Student: The target is a VOC domain-containing protein from Bacteriovoracales, or possibly one domain of it: MKLGQVILFSSNAHLTSSFLSDVFDLEIENASDSIVLYNDQIRFLVIERPKLAQVGNNIVFDFIVSTQDELIELQKKVEFVNYRLESSGEDLNILSSERSPEILVHEGIQFFFLTDPDNRRWKVTLIES

The starting design is a 63-residue minibinder: SEEIREAIKDAQIERKISEYRRDLKELQKSNDPYLKKMAETAQYLLALLYRRRFERRLKRAAQ

Folding the sequences together gives this model.
């Protein structure tokens, strides 16, 4: 058994897909009714369904980076992409406007949270290898 | 095919470089401290993209 596609319902599929692609370096593939985001590890299917996007963002995906340089790169990407959204006027619930996520430490492990345009939380964790 | 997937990755790198270069050009017009910080962030991210593009070109040349 393998993990297939993860379905993300979005109020604005292009906006959310562009955000996630820019932050997580995910490739974009447009389909007729949806947008596929992917890399070697995971596939997301982003479907524009505003009512479903408003319900239950209770799952947090945790992206593992292996170096502190990668952690800082993602932090800076989130900051710049949030700046870009704010400047375009497309934005923006209050939680998604946290421009630079704070790197936190718990039991010696560094991580941060970010919020996408659908007010969905994502986690980035440094596991040095 | 793998050749098409690699071409898509390269095209996305070029698109991101163009977008950050456009952002940087606009940001450099201002002396506002916040916009200068954003210009520094754009320069940092752009440098990483140039390095990634260069490394991918080296890998192809070695094959």
């Amino acid at each position: 058994m393998k993990l297939g596609q993860v379905i993300l319902f979005s109020s604005n599929a292009h906006l959310t897909s562009s955000f996630l692609s820019d932050v997580f370096d995910l490739e974009i593939e447009n389909a007729s009714d949806s947008i596929v985001l992917y890399n070697d590890q995971i596939r997301f299917l982003v479907i524009e369904r505003p009512k479903l996007a408003q319900v239950g963002n209770n799952i947090v995906f945790d992206f593992i980076v292996s170096t502190q340089d990668e952690l800082i790169e993602l932090q800076k990407k989130v900051e710049f992409v949030n700046y870009r959204l704010e400047s375009s006027g497309e934005d923006l619930n209050i939680l998604s406007s946290e421009r630079s996520p704070e790197i936190l430490v718990h039991e010696g492990i560094q991580f941060f949270f970010l919020t996408d345009p659908d007010n969905r939380r994502w986690k980035v964790t440094l596991i040095e290898s | 095919s793998e050749e098409i997937r690699e071409a898509i990755k390269d095209a996305q790198i070029e698109r991101k470089i163009s977008e950050y270069r456009r952002d940087l050009k606009e940001l450099q017009k201002s002396n506002d401290p916040y916009l200068k910080k954003m210009a520094e962030t754009a320069q940092y991210l752009l440098a990483l993209l140039y390095r990634r593009r260069f490394e991918r070109r080296l890998k192809r040349a070695a094959q």

How does it sit on the target?

Tutor: Nothing here is measured in an assay; all structures and effects on binding are computational predictions. Two binder helices meet the target. In helix 1, K9 and Q12 touch the target's strand residue E27, K16 pairs with its D25, and D23 with its R84. Nonpolar side chains from both helices gather around the target's helical F80 and Y83. Helix 2 also crosses the target's K76 and K77, with salt bridges from K37 to the target's E79 and from R52 to its D25 and E73.

Student: How does K9->R in the binder compare with the starting design?

Tutor: It probably matches it. Lysine rests against the target's E27, while arginine forms a salt bridge with the loop residue D40, and the binder's Q12 stops packing on E27. The gain and losses may cancel. The starting design remains the parent, the best so far, on which each substitution is made.

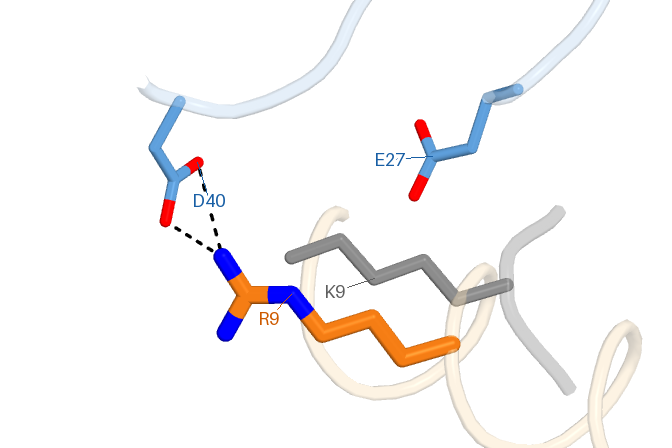
K9->R near the target's E27 and D40, with the old side chain gray, the new one orange and target residues blue. The close-ups each come from a single predicted structure, whose polar contacts are dashed; the text follows the consensus of the predictions, so the two can differ.

Student: Will the target be bound less tightly after R52->I?

Tutor: Yes, less tightly, by prediction. This helix 2 arginine bridges to the target's D25 and E73, despite the positive K77 nearby. Isoleucine, short and uncharged, keeps no steady contact, and the binder's L45 loses the target's K76. The attraction to the acids seems to outweigh any repulsion, so R52 stays.

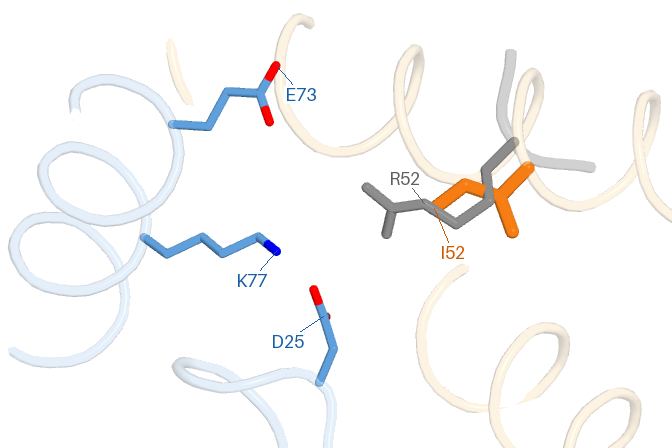
R52->I with the target's D25, E73 and K77.

Student: Is the L48->K mutant worth pursuing for binding?

Tutor: Yes, it is predicted to bind better, and it becomes the parent. Both side chains lie against the target's E73 from helix 2. The binder's Y44 now touches E73 too, although R52 loses its bridge to D25 and Q12 its packing on E27. The lysine makes no salt bridge despite its acidic surroundings, and the contacts leave the cause of the gain uncertain.

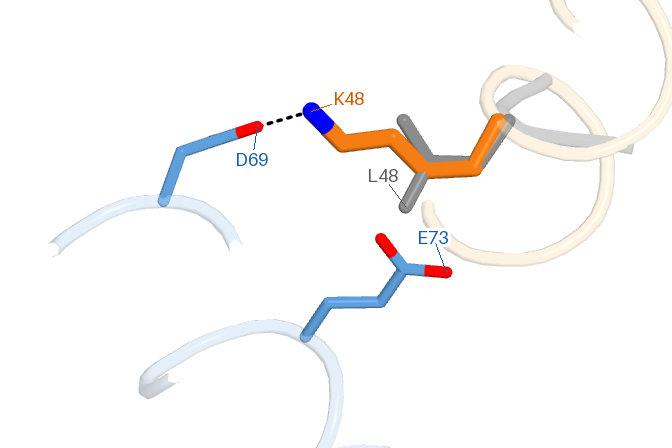
L48->K with the target's D69 and E73.

Student: Does Y20->W weaken the interaction?

Tutor: No, the modelled interaction tightens. In the parent, this helix 1 tyrosine packs on the target's F80 and R84. Tryptophan keeps both and adds D22 and K77, so its larger ring plausibly fills more of the space between those target helices.

Nearby, the binder's R15 gains a salt bridge to the target's D22, Q12 a hydrogen bond to S21, and K9 a contact with E27. The binder's E19 no longer sits close to the like-charged D22, while L27 and M38 lose touch with F80. W20 is carried forward alongside K48.

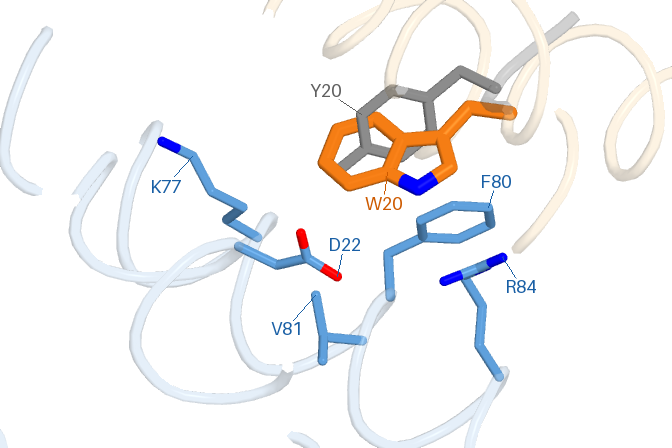
Y20->W among the target's D22, K77, F80, V81 and R84.

Student: How does E19->I measure up to this new parent?

Tutor: It probably underperforms it. The helix 1 glutamate now forms a salt bridge with the target's R84, which isoleucine only grazes. Losing that charge pair is the likely cost, and E19 is kept.

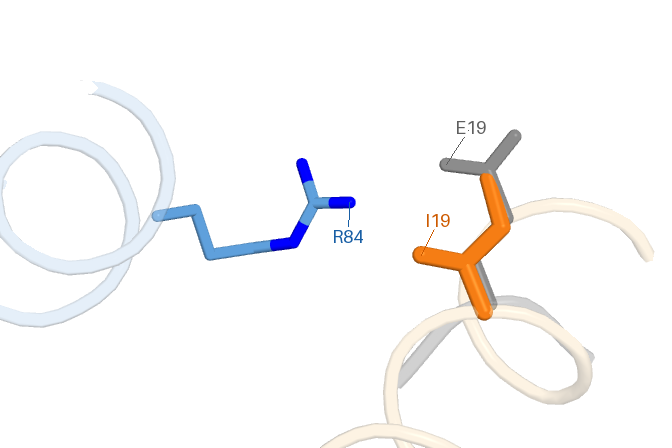
E19->I beside the target's R84.

Student: Will D23->E loosen the hold on the target?

Tutor: Yes, a looser hold is expected. One turn along from E19, the aspartate packs on the target's F80 and bridges to R84. Glutamate touches both but loses the bridge. The charge is the same, so the extra carbon presumably puts the carboxylate out of position.

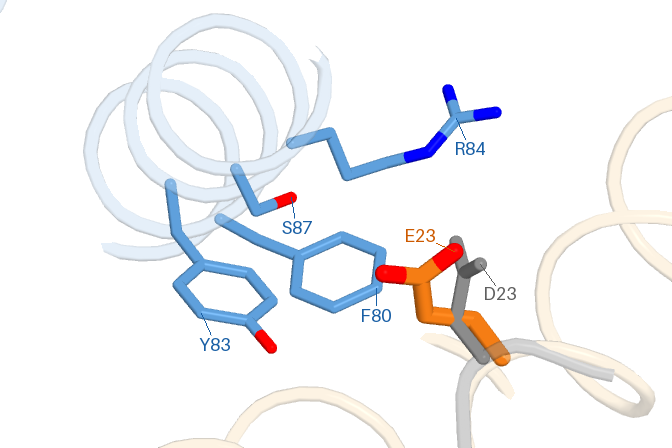
D23->E with the target's F80, Y83, R84 and S87.

Student: Is D23->G worth pursuing?

Tutor: No, its predicted binding is far worse. Glycine gives up the F80 packing and the salt bridge, scarcely reaching the target's R84. The binder's E19 also loses its bridge to R84 and ends up near the target's negative D22. That leaves R84 without either acidic partner, and glycine may destabilize the helix as well.

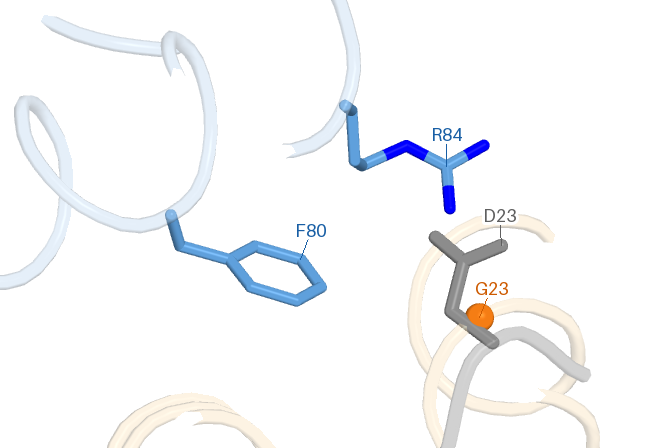
D23->G with the target's F80 and R84.

Student: Does D23->I weaken the interaction?

Tutor: Yes, greatly, in the model. Isoleucine packs on the target's F80 and R84 but cannot form a salt bridge. The binder's E19 gains packing on R84, yet W20 loses it, and R52 loses its bridge to the target's E73. All three replacements break the bridge from position 23, which suggests that both aspartate's charge and its short reach matter. D23 stays.

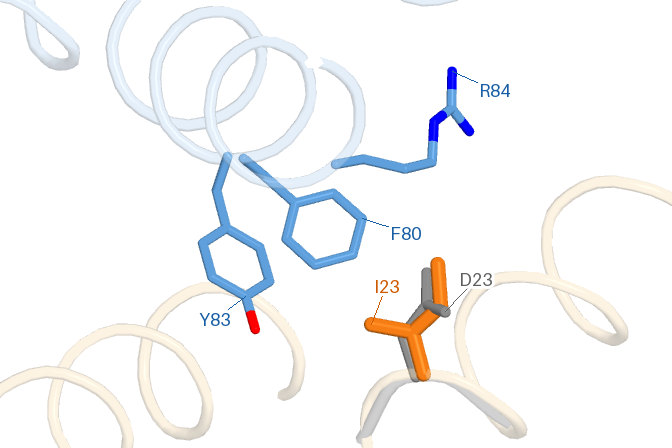
D23->I with the target's F80, Y83 and R84.

Student: How would you rate I8->M against the parent?

Tutor: It probably matches the parent, which keeps I8. Early in helix 1, isoleucine packs on the target's E27, whereas the more flexible methionine brushes E27, I28 and Y38. Trading one contact for light touches seems to matter little at this edge.

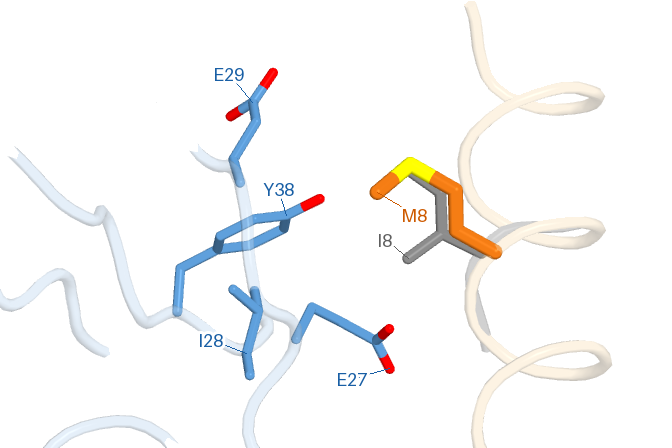
I8->M near the target's E27, I28, E29 and Y38.

Student: Will the target be bound less tightly after A42->I?

Tutor: Yes, much less tightly, the model predicts. Both residues pack on the target's F80 from helix 2. With isoleucine, the binder's M38 regains F80 and Y44 hydrogen-bonds to the target's D69, but W20 loses R84. My inference is that the branched side chain crowds a snug spot and shifts its neighbours. Added contacts need not mean a better fit, and alanine is retained.

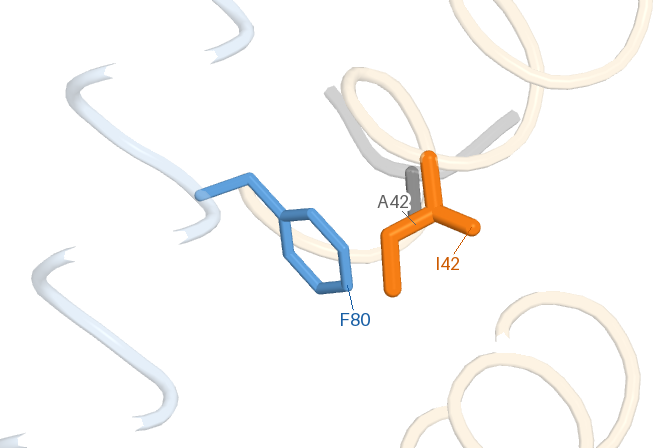
A42->I against the target's F80.

Student: Is R15->Q a mutant to pursue?

Tutor: No, it is expected to bind worse. The helix 1 arginine pairs with the target's D22, while neutral glutamine finds no lasting contact. The binder's I8 also loses the target's E27, and Q12 loses its hydrogen bonds to S21 and the L26 backbone. R15 may anchor this whole stretch, and it remains.

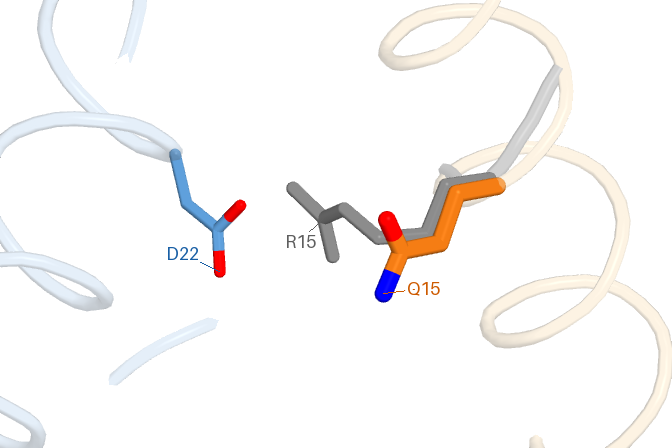
R15->Q with the target's D22.

Student: Does K16->N weaken the interaction?

Tutor: Yes, the computed interaction weakens, so the parent stands. Lysine packs on the target's D22, hydrogen-bonds to its backbone and bridges to D25, though it lies near the positive K77. Asparagine makes only a hydrogen bond to D22. The cost could come from lost length or asparagine's poorer fit in a helix, and need not reflect the lost charge.

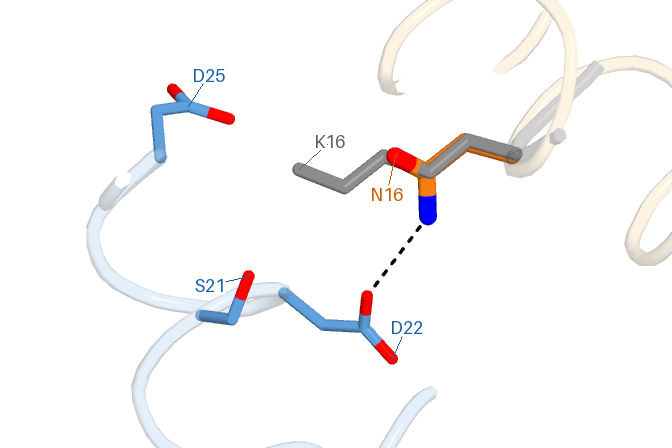
K16->N with the target's S21, D22 and D25.

Student: How does L35->M compare with the parent?

Tutor: It probably performs about the same. Both side chains pack on the target's Y83 from helix 2, and either seems to give that ring an adequate nonpolar surface. The parent keeps L35.

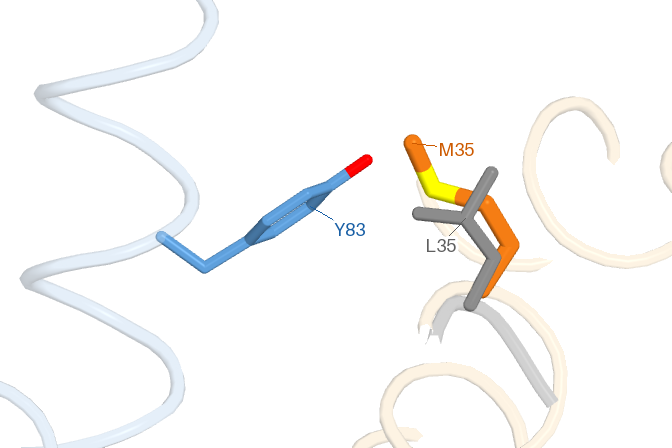
L35->M against the target's Y83.

Student: Will K16->L leave the target less tightly bound?

Tutor: No, about equally tightly, by prediction, and K16 stays. Leucine only skims the target's D22, losing the hydrogen bond and the D25 bridge, and the binder's W20 loses D22 too. The contacts don't explain the tie, though relief from repulsion by the target's K77 might help. Since asparagine also removes the charge and fares worse, a helix-friendly side chain with some nonpolar length may matter more here than the bridge.

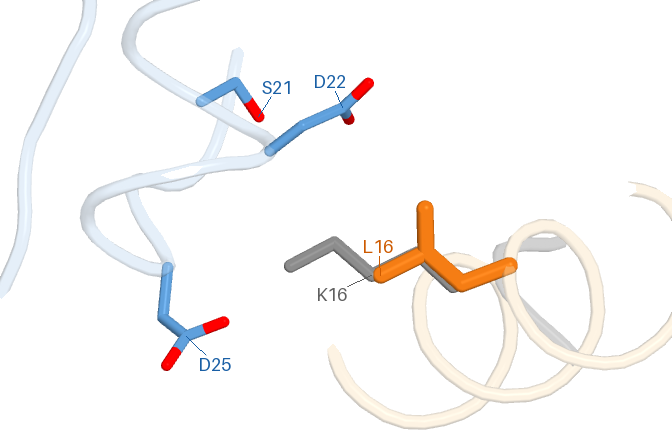
K16->L with the target's S21, D22 and D25.

Student: Is K48->I worth pursuing?

Tutor: Not for binding, which is predicted to be essentially unchanged, so K48 is kept. Isoleucine still packs on the target's E73, while the binder's Y44 loses that contact. Neither the positive charge nor Y44's touch on E73 therefore looks essential, and lysine's earlier advantage over leucine remains unexplained.

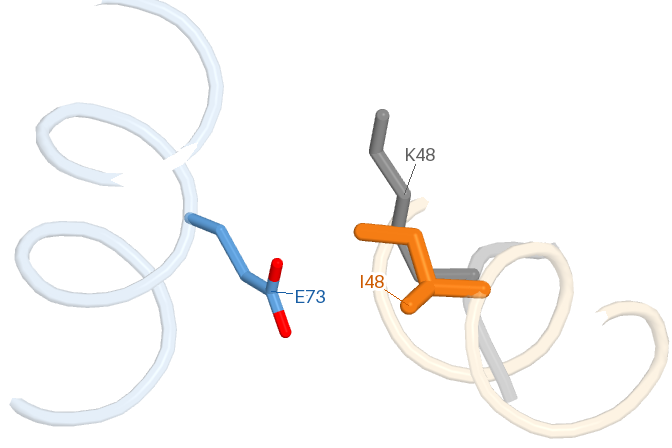
K48->I beside the target's E73.

Student: Does K37->V weaken the interaction?

Tutor: Yes, it weakens the modelled interaction. The helix 2 lysine bridges to the target's E79, and the short, neutral valine has no stable target contact. A new bridge from the binder's K9 to the target's D40 apparently doesn't compensate. K37 stays.

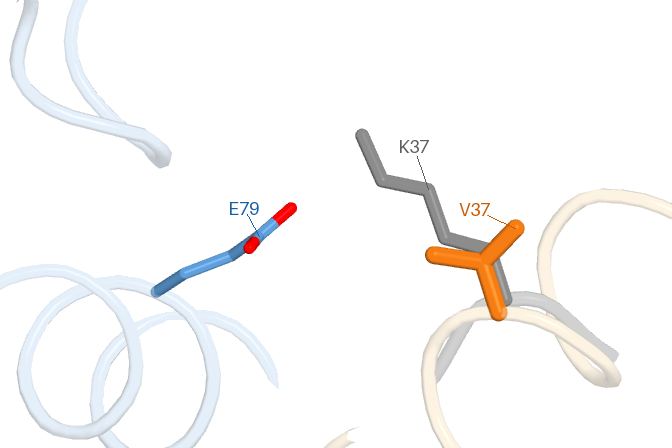
K37->V with the target's E79.

Student: Which design comes out best overall?

Tutor: The one carrying L48->K and Y20->W: SEEIREAIKDAQIERKISEWRRDLKELQKSNDPYLKKMAETAQYLLAKLYRRRFERRLKRAAQ

It is predicted to bind far better than the starting design, and its interface is modelled with confidence.

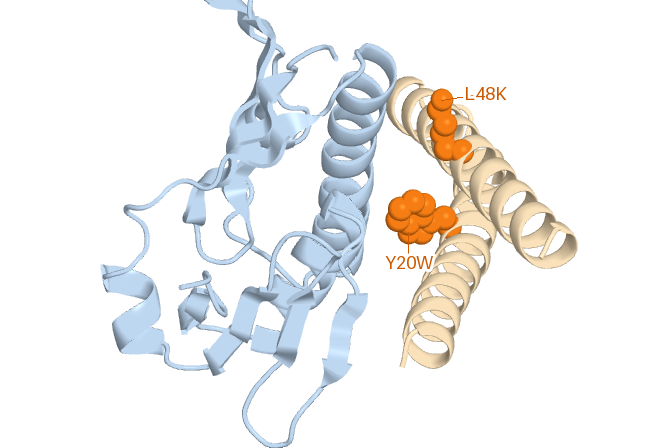
The whole final complex, with the target pale blue, the binder pale orange and side chains that differ from the start as orange spheres.

Student: So what does this target want from a binder?

Tutor: The predictions favor a close fit around the target's F80, with tryptophan at binder position 20, a small alanine at 42 and L45 alongside. The target's Y83 meets nonpolar side chains, and either leucine or methionine serves at binder position 35.

Around that centre, they favor well-placed opposite charges: the binder's D23 and E19 for the target's R84, R15 for D22, K37 for E79, and R52 for E73. There is more freedom at binder positions 8 and 9, at 16 with lysine or leucine, and at 48 with lysine or isoleucine.

They argue against added bulk at 42, asparagine at 16, and neutral replacements for those paired charges. Position 23 looks especially strict, since even glutamate lowers the predicted binding.